The target is a DUF3718 domain-containing protein from Vibrio, and the sequence used here may be just one domain of it.

Target sequence: MGKIIISLLFLTNLSHANEMVNEYKKLSSDFIVEYIKGSDNAKEIALKQLDVDPSDSAALLRLSISLDDKQCKNIKNYYLELGSENEIQDISRAIIQRRCHFK

Its binding site is mostly helical, with aliphatic and aromatic side chains alongside several charged ones. The binder is a 69-residue minibinder that meets it with two helices.

Starting sequence: SEALIKLIESVIKKLQPQVKELTKELKEAEDPDSEETIAKRDLLIELNGIIFLLQPAKKEIIAEDAANQ

The predicted pose of the binder on its target:
């Protein structure tokens, strides 16, 4: 009978999932604030979200509109591995290509 | 670049009816704290956030194209 062990694992997993969702929401809100301010921190927030989930199309869009030329070298390998999963990814890829002059 | 602007406009046009429907569903929700209602509110915030980012992206592309002529 492993009912107690299963319950402990469930509570631990639920707590970590909730913390990750709250952090994501906070970063998404912080991005808007930093972007409106014209802050260099906006792109760093988008990069942080992409570190957690490289397939996050909304975070990719955040990066695409806040990126400057200085970061193009750092994201080139990531850019080359981007697929075409949805229209948001397609838009973001095209904006990055345009800003960084990628092929 | 006309293709990129049109793609952005197409996505906004697809998202706006979804925002309108979610807004209506949230107004009609009987339990604002239910799991379903919370999920709808989170989705509405996400979609509005995407639209908020796409509009200045389009304006910037238009401005860049004008500057390069």
């Amino acid at each position: 009978m492993g009912k107690i062990i299963i319950s402990l694992l469930f509570l631990t997993n639920l707590s970590h999932a909730n913390e990750m969702v709250n952090e994501y929401k906070k970063l998404s809100s912080d991005f808007i604030v930093e972007y409106i301010k014209g802050s260099d921190n906006a792109k760093e927030i988008a990069l942080k979200q992409l570190d957690v989930d490289p397939s996050d199309s909304a975070a990719l869009l955040r990066l695409s509109i806040s990126l400057d030329d200085k970061q193009c070298k750092n994201i080139k390998n990531y850019y080359l591995e981007l697929g075409s999963e949805n229209e948001i990814q397609d838009i973001s890829r095209a904006i990055i290509q345009r800003r960084c002059h990628f092929k | 670049s006309e293709a990129l602007i049109k793609l952005i406009e197409s996505v906004i046009k697809k998202l706006q009816p979804q925002v309108k429907e979610l807004t209506k569903e949230l107004k009609e929700a009987e339990d604002p704290d239910s799991e379903e209602t919370i999920a709808k509110r989170d989705l509405l915030i996400e979609l509005n956030g995407i639209i908020f980012l796409l509009q200045p992206a389009k304006k910037e592309i238009i401005a860049e194209d004008a500057a390069n002529q």

Every structure and outcome here is a prediction about the interface, with no experiment behind it. Each design mutates the current lead, initially the starting binder, and is judged against it.

The first design makes E60N and E64Q in helix 2, where the glutamates form salt bridges with target R99 and R98, respectively. The predicted effect is negative. The amides hydrogen-bond to the same arginines, and the binder shifts, bringing its P56 against target I65 and its I61 against target I95. Neutral hydrogen bonds probably cannot make up for the lost charge pairing.

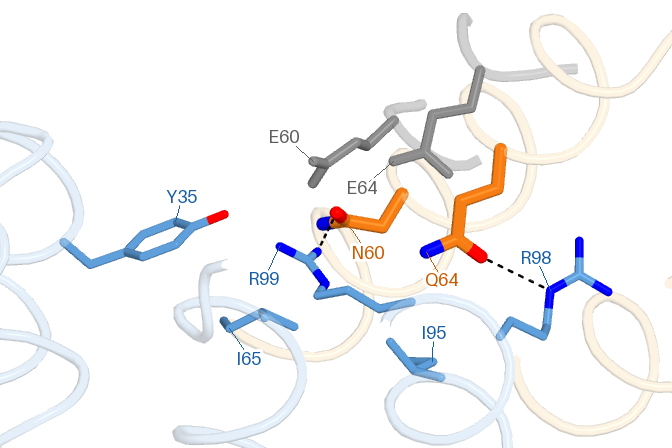
E60N and E64Q near target R98 and R99, with old side chains gray, new ones orange and target residues blue. Throughout, dashed lines are the polar contacts of just the one model drawn; the description keeps to bonds found in a majority of the models.

L54N and A57L change the middle of helix 2, where L54 rests on target L61 and I91, and A57 grazes target I65 and I95. The predicted effect is strongly negative, and no reliable binding arrangement emerges. A polar amide may suit this hydrophobic patch poorly, or the added leucine may crowd it.

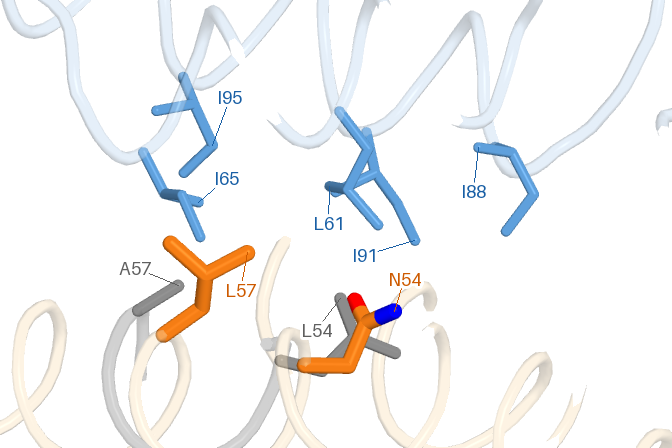
L54N and A57L among target L61, I65, I88, I91 and I95.

The next design combines P17G, E46H and F52W. P17 has no lasting target contact, E46 brushes target Y24, A58 and R62, and F52 lies against target I32 and I36. The predicted effect is positive, and all three mutations enter the current lead. W52 keeps its partners and adds target Y35, while binder I50 settles against target I88. G17 stays clear, and H46 skims target Y24 and A58. The broader indole plausibly covers more hydrophobic surface, although its contribution is not isolated.

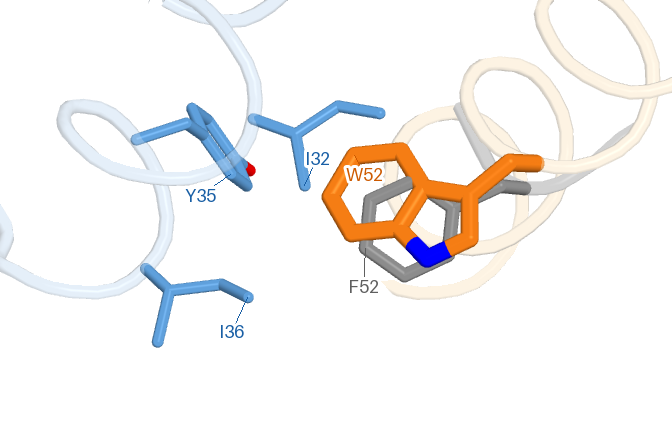
F52W beside target I32, Y35 and I36.

I50T and L53T put threonines into helix 2. I50 contacts target A58 and I88, while L53 nestles among target F31, L61, R62 and I65. Here the predicted effect is strongly negative. T50 makes only glancing contact, T53 loses target F31, and binder W52 loses target Y35 and I36. Smaller, more polar side chains probably underfill this region and loosen the neighboring packing.

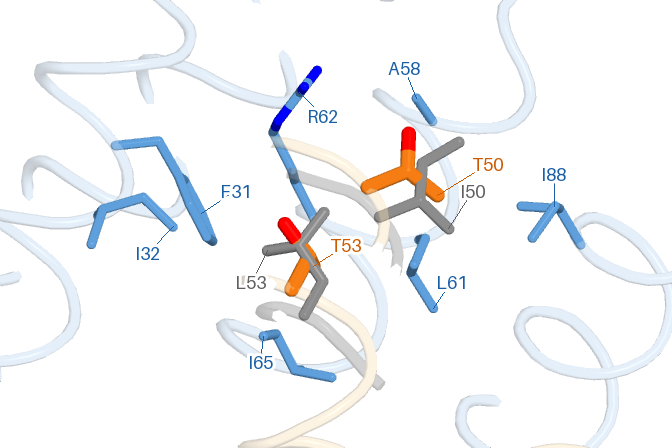
I50T and L53T with target F31, A58, L61, R62, I65 and I88.

A57I, E64Y and D65F enlarge the alanine near target I65 and I95 and replace the acids paired with target R98. The result is a large negative predicted effect, with no dependable model of the complex. Aromatic rings cannot preserve the salt bridges, and position 57 may lack room for isoleucine.

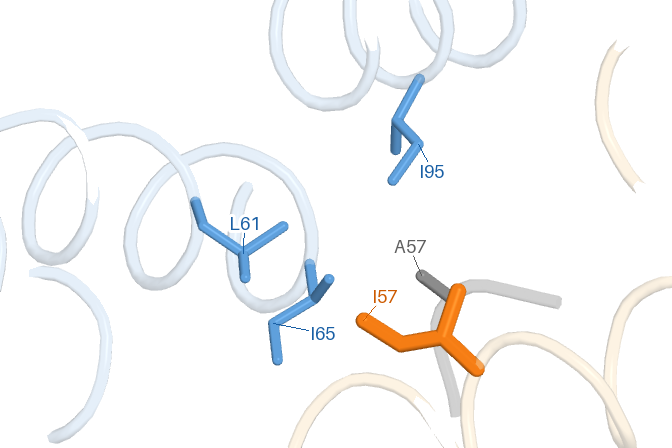
A57I near target L61, I65 and I95.

Another design carries D42Y, L53K and L54F. D42 forms a salt bridge with target K25, and both leucines sit in the patch around target L61. Its predicted effect is strongly negative, and the binder cannot be placed with confidence. Burying a lysine's charge is a likely cost, though either new ring could also interfere.

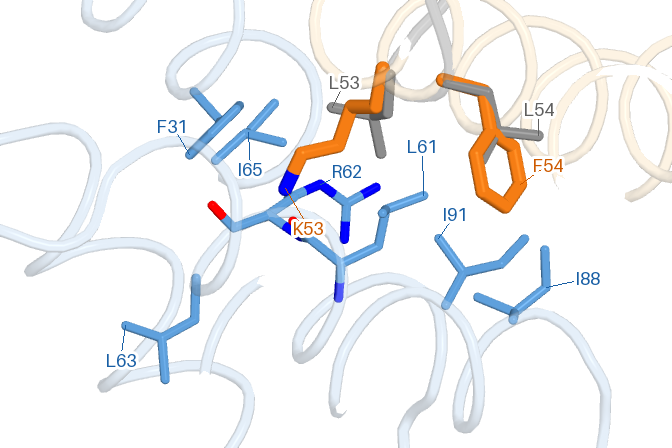
L53K and L54F overlaid on the current lead's pose, near target F31, L61, I65 and I91.

V11H alters a helix 1 valine touching target E87 and I91, while E64K reverses the charge facing target R98. Together they have a strongly negative predicted effect. There is no trustworthy pose to inspect, but lysine would be expected to repel the arginine, and histidine may fit poorly in the valine's space.

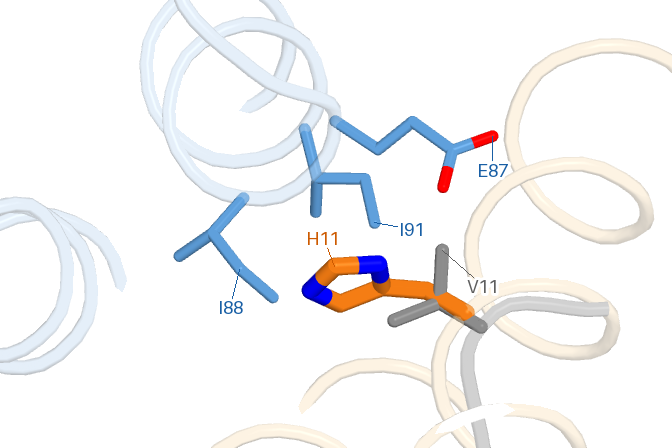
V11H overlaid on the current lead's pose, beside target E87, I88 and I91.

D42S, L53D and A57M replace the partner of target K25, the leucine against target F31 and L61, and the alanine near target I65 and I95. The predicted effect is again strongly negative, leaving the binding geometry uncertain. Aspartate is costly to strip of water, which could matter at position 53, but the other mutations may share the blame.

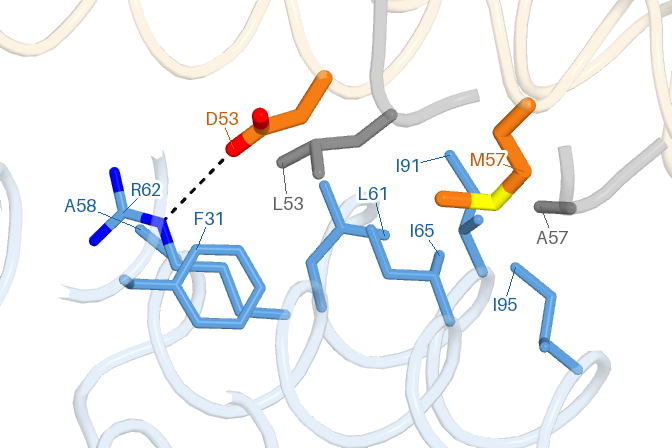
L53D and A57M among target F31, L61, R62, I65 and I95.

E30D shortens a loop residue with no persistent target contact, and W52Y changes the ring spanning target I32, Y35 and I36. This pair has a negative predicted effect. Y52 retains only target I32, while D30 remains out of contact. Reduced coverage by the ring is the likelier explanation, suggesting that aromatic side chains are not interchangeable here.

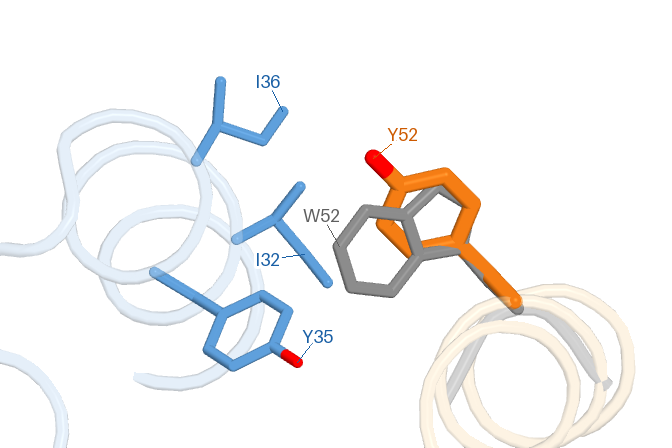
W52Y with target I32, Y35 and I36.

In the design with I50F and P56A, the original isoleucine touches target A58 and I88, and the proline touches target Y35. The predicted effect is neutral, so neither mutation is kept. F50 adds target L8 and S57, and A56 holds the tyrosine contact. Binder E60 now leans on target Y35 and I65, and binder E64 pairs with target R99. The contacts do not explain why these additions bring no net gain.

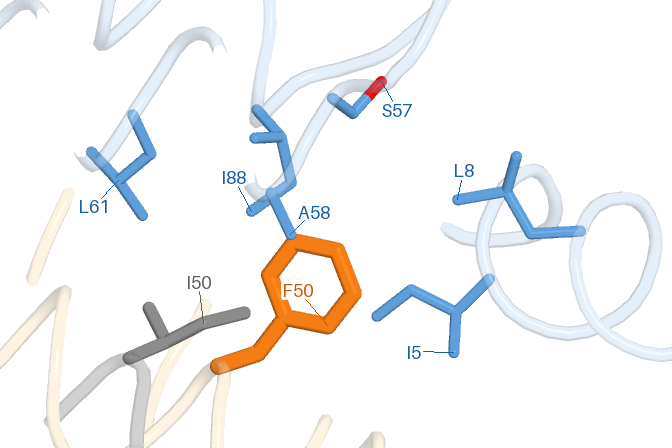
I50F near target L8, S57, A58 and I88.

S1D replaces the terminal serine that hydrogen-bonds to target R98, and I8M replaces a helix 1 contact with target I91. The predicted effect comes out negative. D1 scarcely reaches the arginine despite its opposite charge. M8 keeps its partner, but binder I50 loses target I88 and binder P56 loses target Y35, perhaps because helix 2 sits slightly differently.

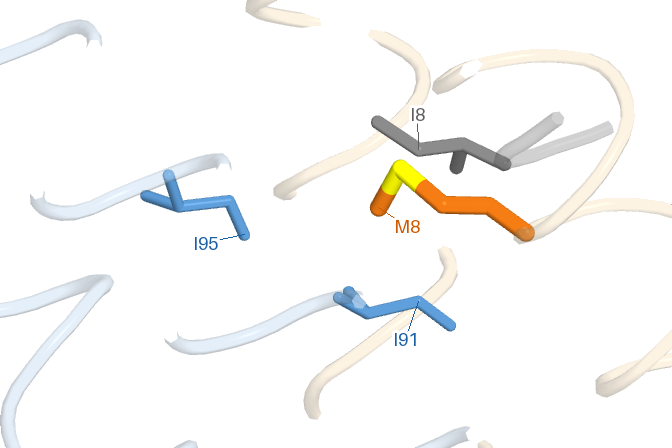
I8M beside target I91 and I95.

L4Y, W52Y and L54M involve both helices. L4 lies on target I91 and A94, W52 on target I32, Y35 and I36, and L54 on target L61 and I91. A strongly negative predicted effect follows, without a credible pose. W52Y appeared earlier with a milder loss, so reshaping one or both leucines probably adds to the damage.

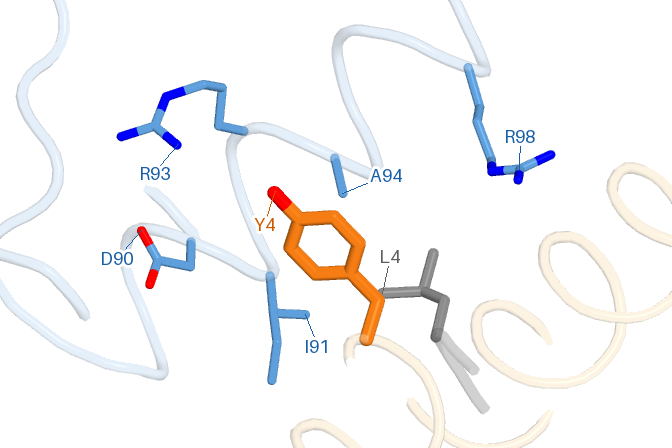
L4Y near target D90, I91, A94 and R98.

L7I moves the branch of a side chain touching target E87 and I91, while I61A trims one touching target I95. The predicted effect is roughly neutral, and the current lead stays. I7 keeps only target I91, A61 falls out of contact, and binder D65 loses its bridge to target R98. New packing of binder L4 on target R98 and binder E60 on target R99 may compensate.

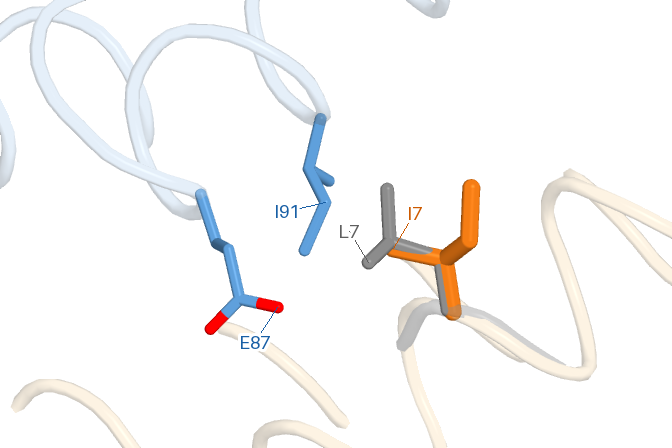
L7I with target E87 and I91.

I8F puts a ring where isoleucine meets target I91, and D42L removes the charge paired with target K25. For this design the predicted effect is strongly negative. No convincing complex forms, possibly because phenylalanine is too bulky or because leucine offers the lysine no polar partner.

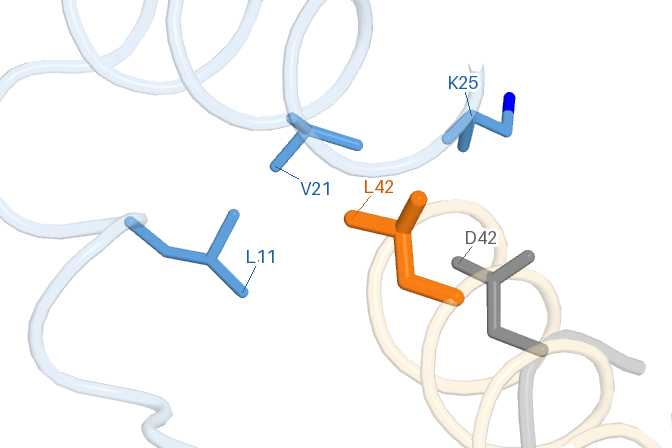
D42L near target L11, V21 and K25.

L4V and K14Y both alter helix 1, where L4 contacts target I91 and A94, and K14 forms a salt bridge with target E87. Their predicted effect is strongly negative, and the binder's placement is unresolved. Valine may be too short to stand in for leucine, and tyrosine cannot supply the positive charge.

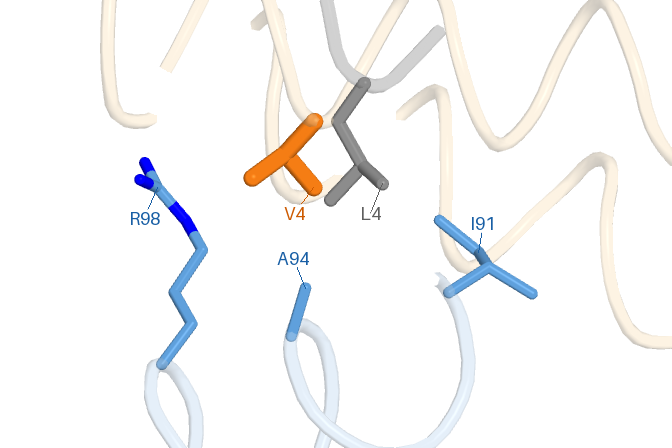
L4V beside target I91, A94 and R98.

D42N and P56A change the aspartate paired with target K25 and the proline against target Y35. The predicted effect is positive, making this the current lead. N42 hydrogen-bonds to the lysine, and A56 stays on the tyrosine. Binder E60 gains packing on target Y35 and binder E64 a bridge to target R99, while binder L7 loses target E87. Both gains also appeared when P56A accompanied I50F, so removing proline may let the helix settle. That design was neutral, however, and neither mutation can take sole credit here.

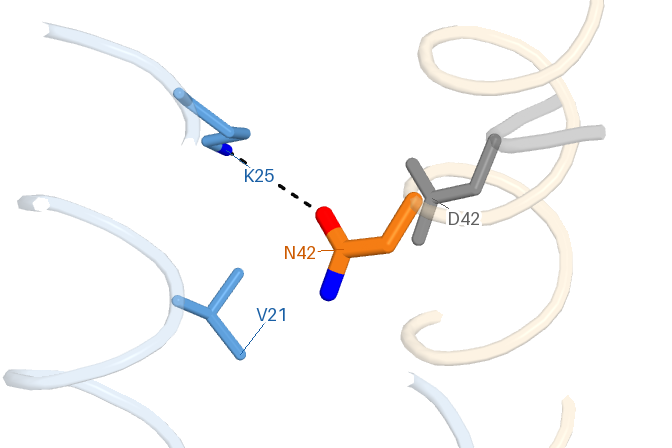
D42N with target V21 and K25.

This is the best design overall, carrying P17G, D42N, E46H, F52W and P56A. Its interface is confidently modelled and predicted to be far better than the starting one.

Final sequence: SEALIKLIESVIKKLQGQVKELTKELKEAEDPDSEETIAKRNLLIHLNGIIWLLQAAKKEIIAEDAANQ

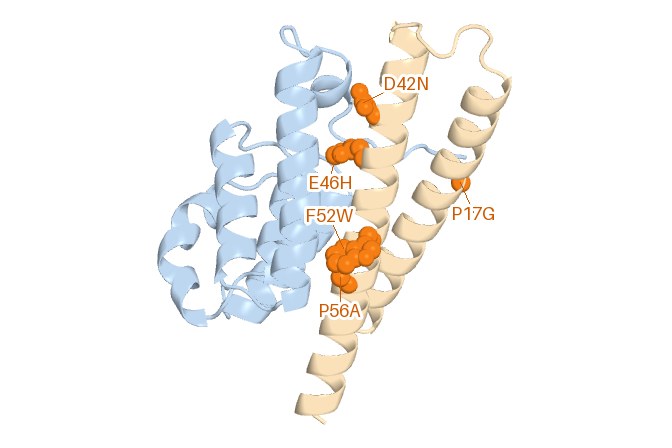
The whole final complex, with the target pale blue, the binder pale orange and side chains that differ from the start as orange spheres.

Against this target, the predictions favor a closely fitted hydrophobic center. On binder helix 2, that means leucines at 53 and 54 against the patch around target L61, a nonpolar residue at 50 near target A58, and tryptophan at 52 across target I32, Y35 and I36. On helix 1, they favor keeping the aliphatic L4, I8 and V11 around target I91. Binder positions 7 and 61 appear more forgiving.

Around that center, the predictions favor complementary polar groups: binder K14 for target E87, and binder E60 and E64 for target R99 and R98, with the bridge from binder D65 seemingly less essential. A neutral asparagine at binder position 42 can serve target K25, at least alongside alanine at 56.

The changes to avoid in the binder are polar or charged residues at 53, replacements for L54, bulk at 57, and loss of the negative charge at 64. Because every design combines mutations, these are patterns across predictions, and the cost of each single change remains an inference.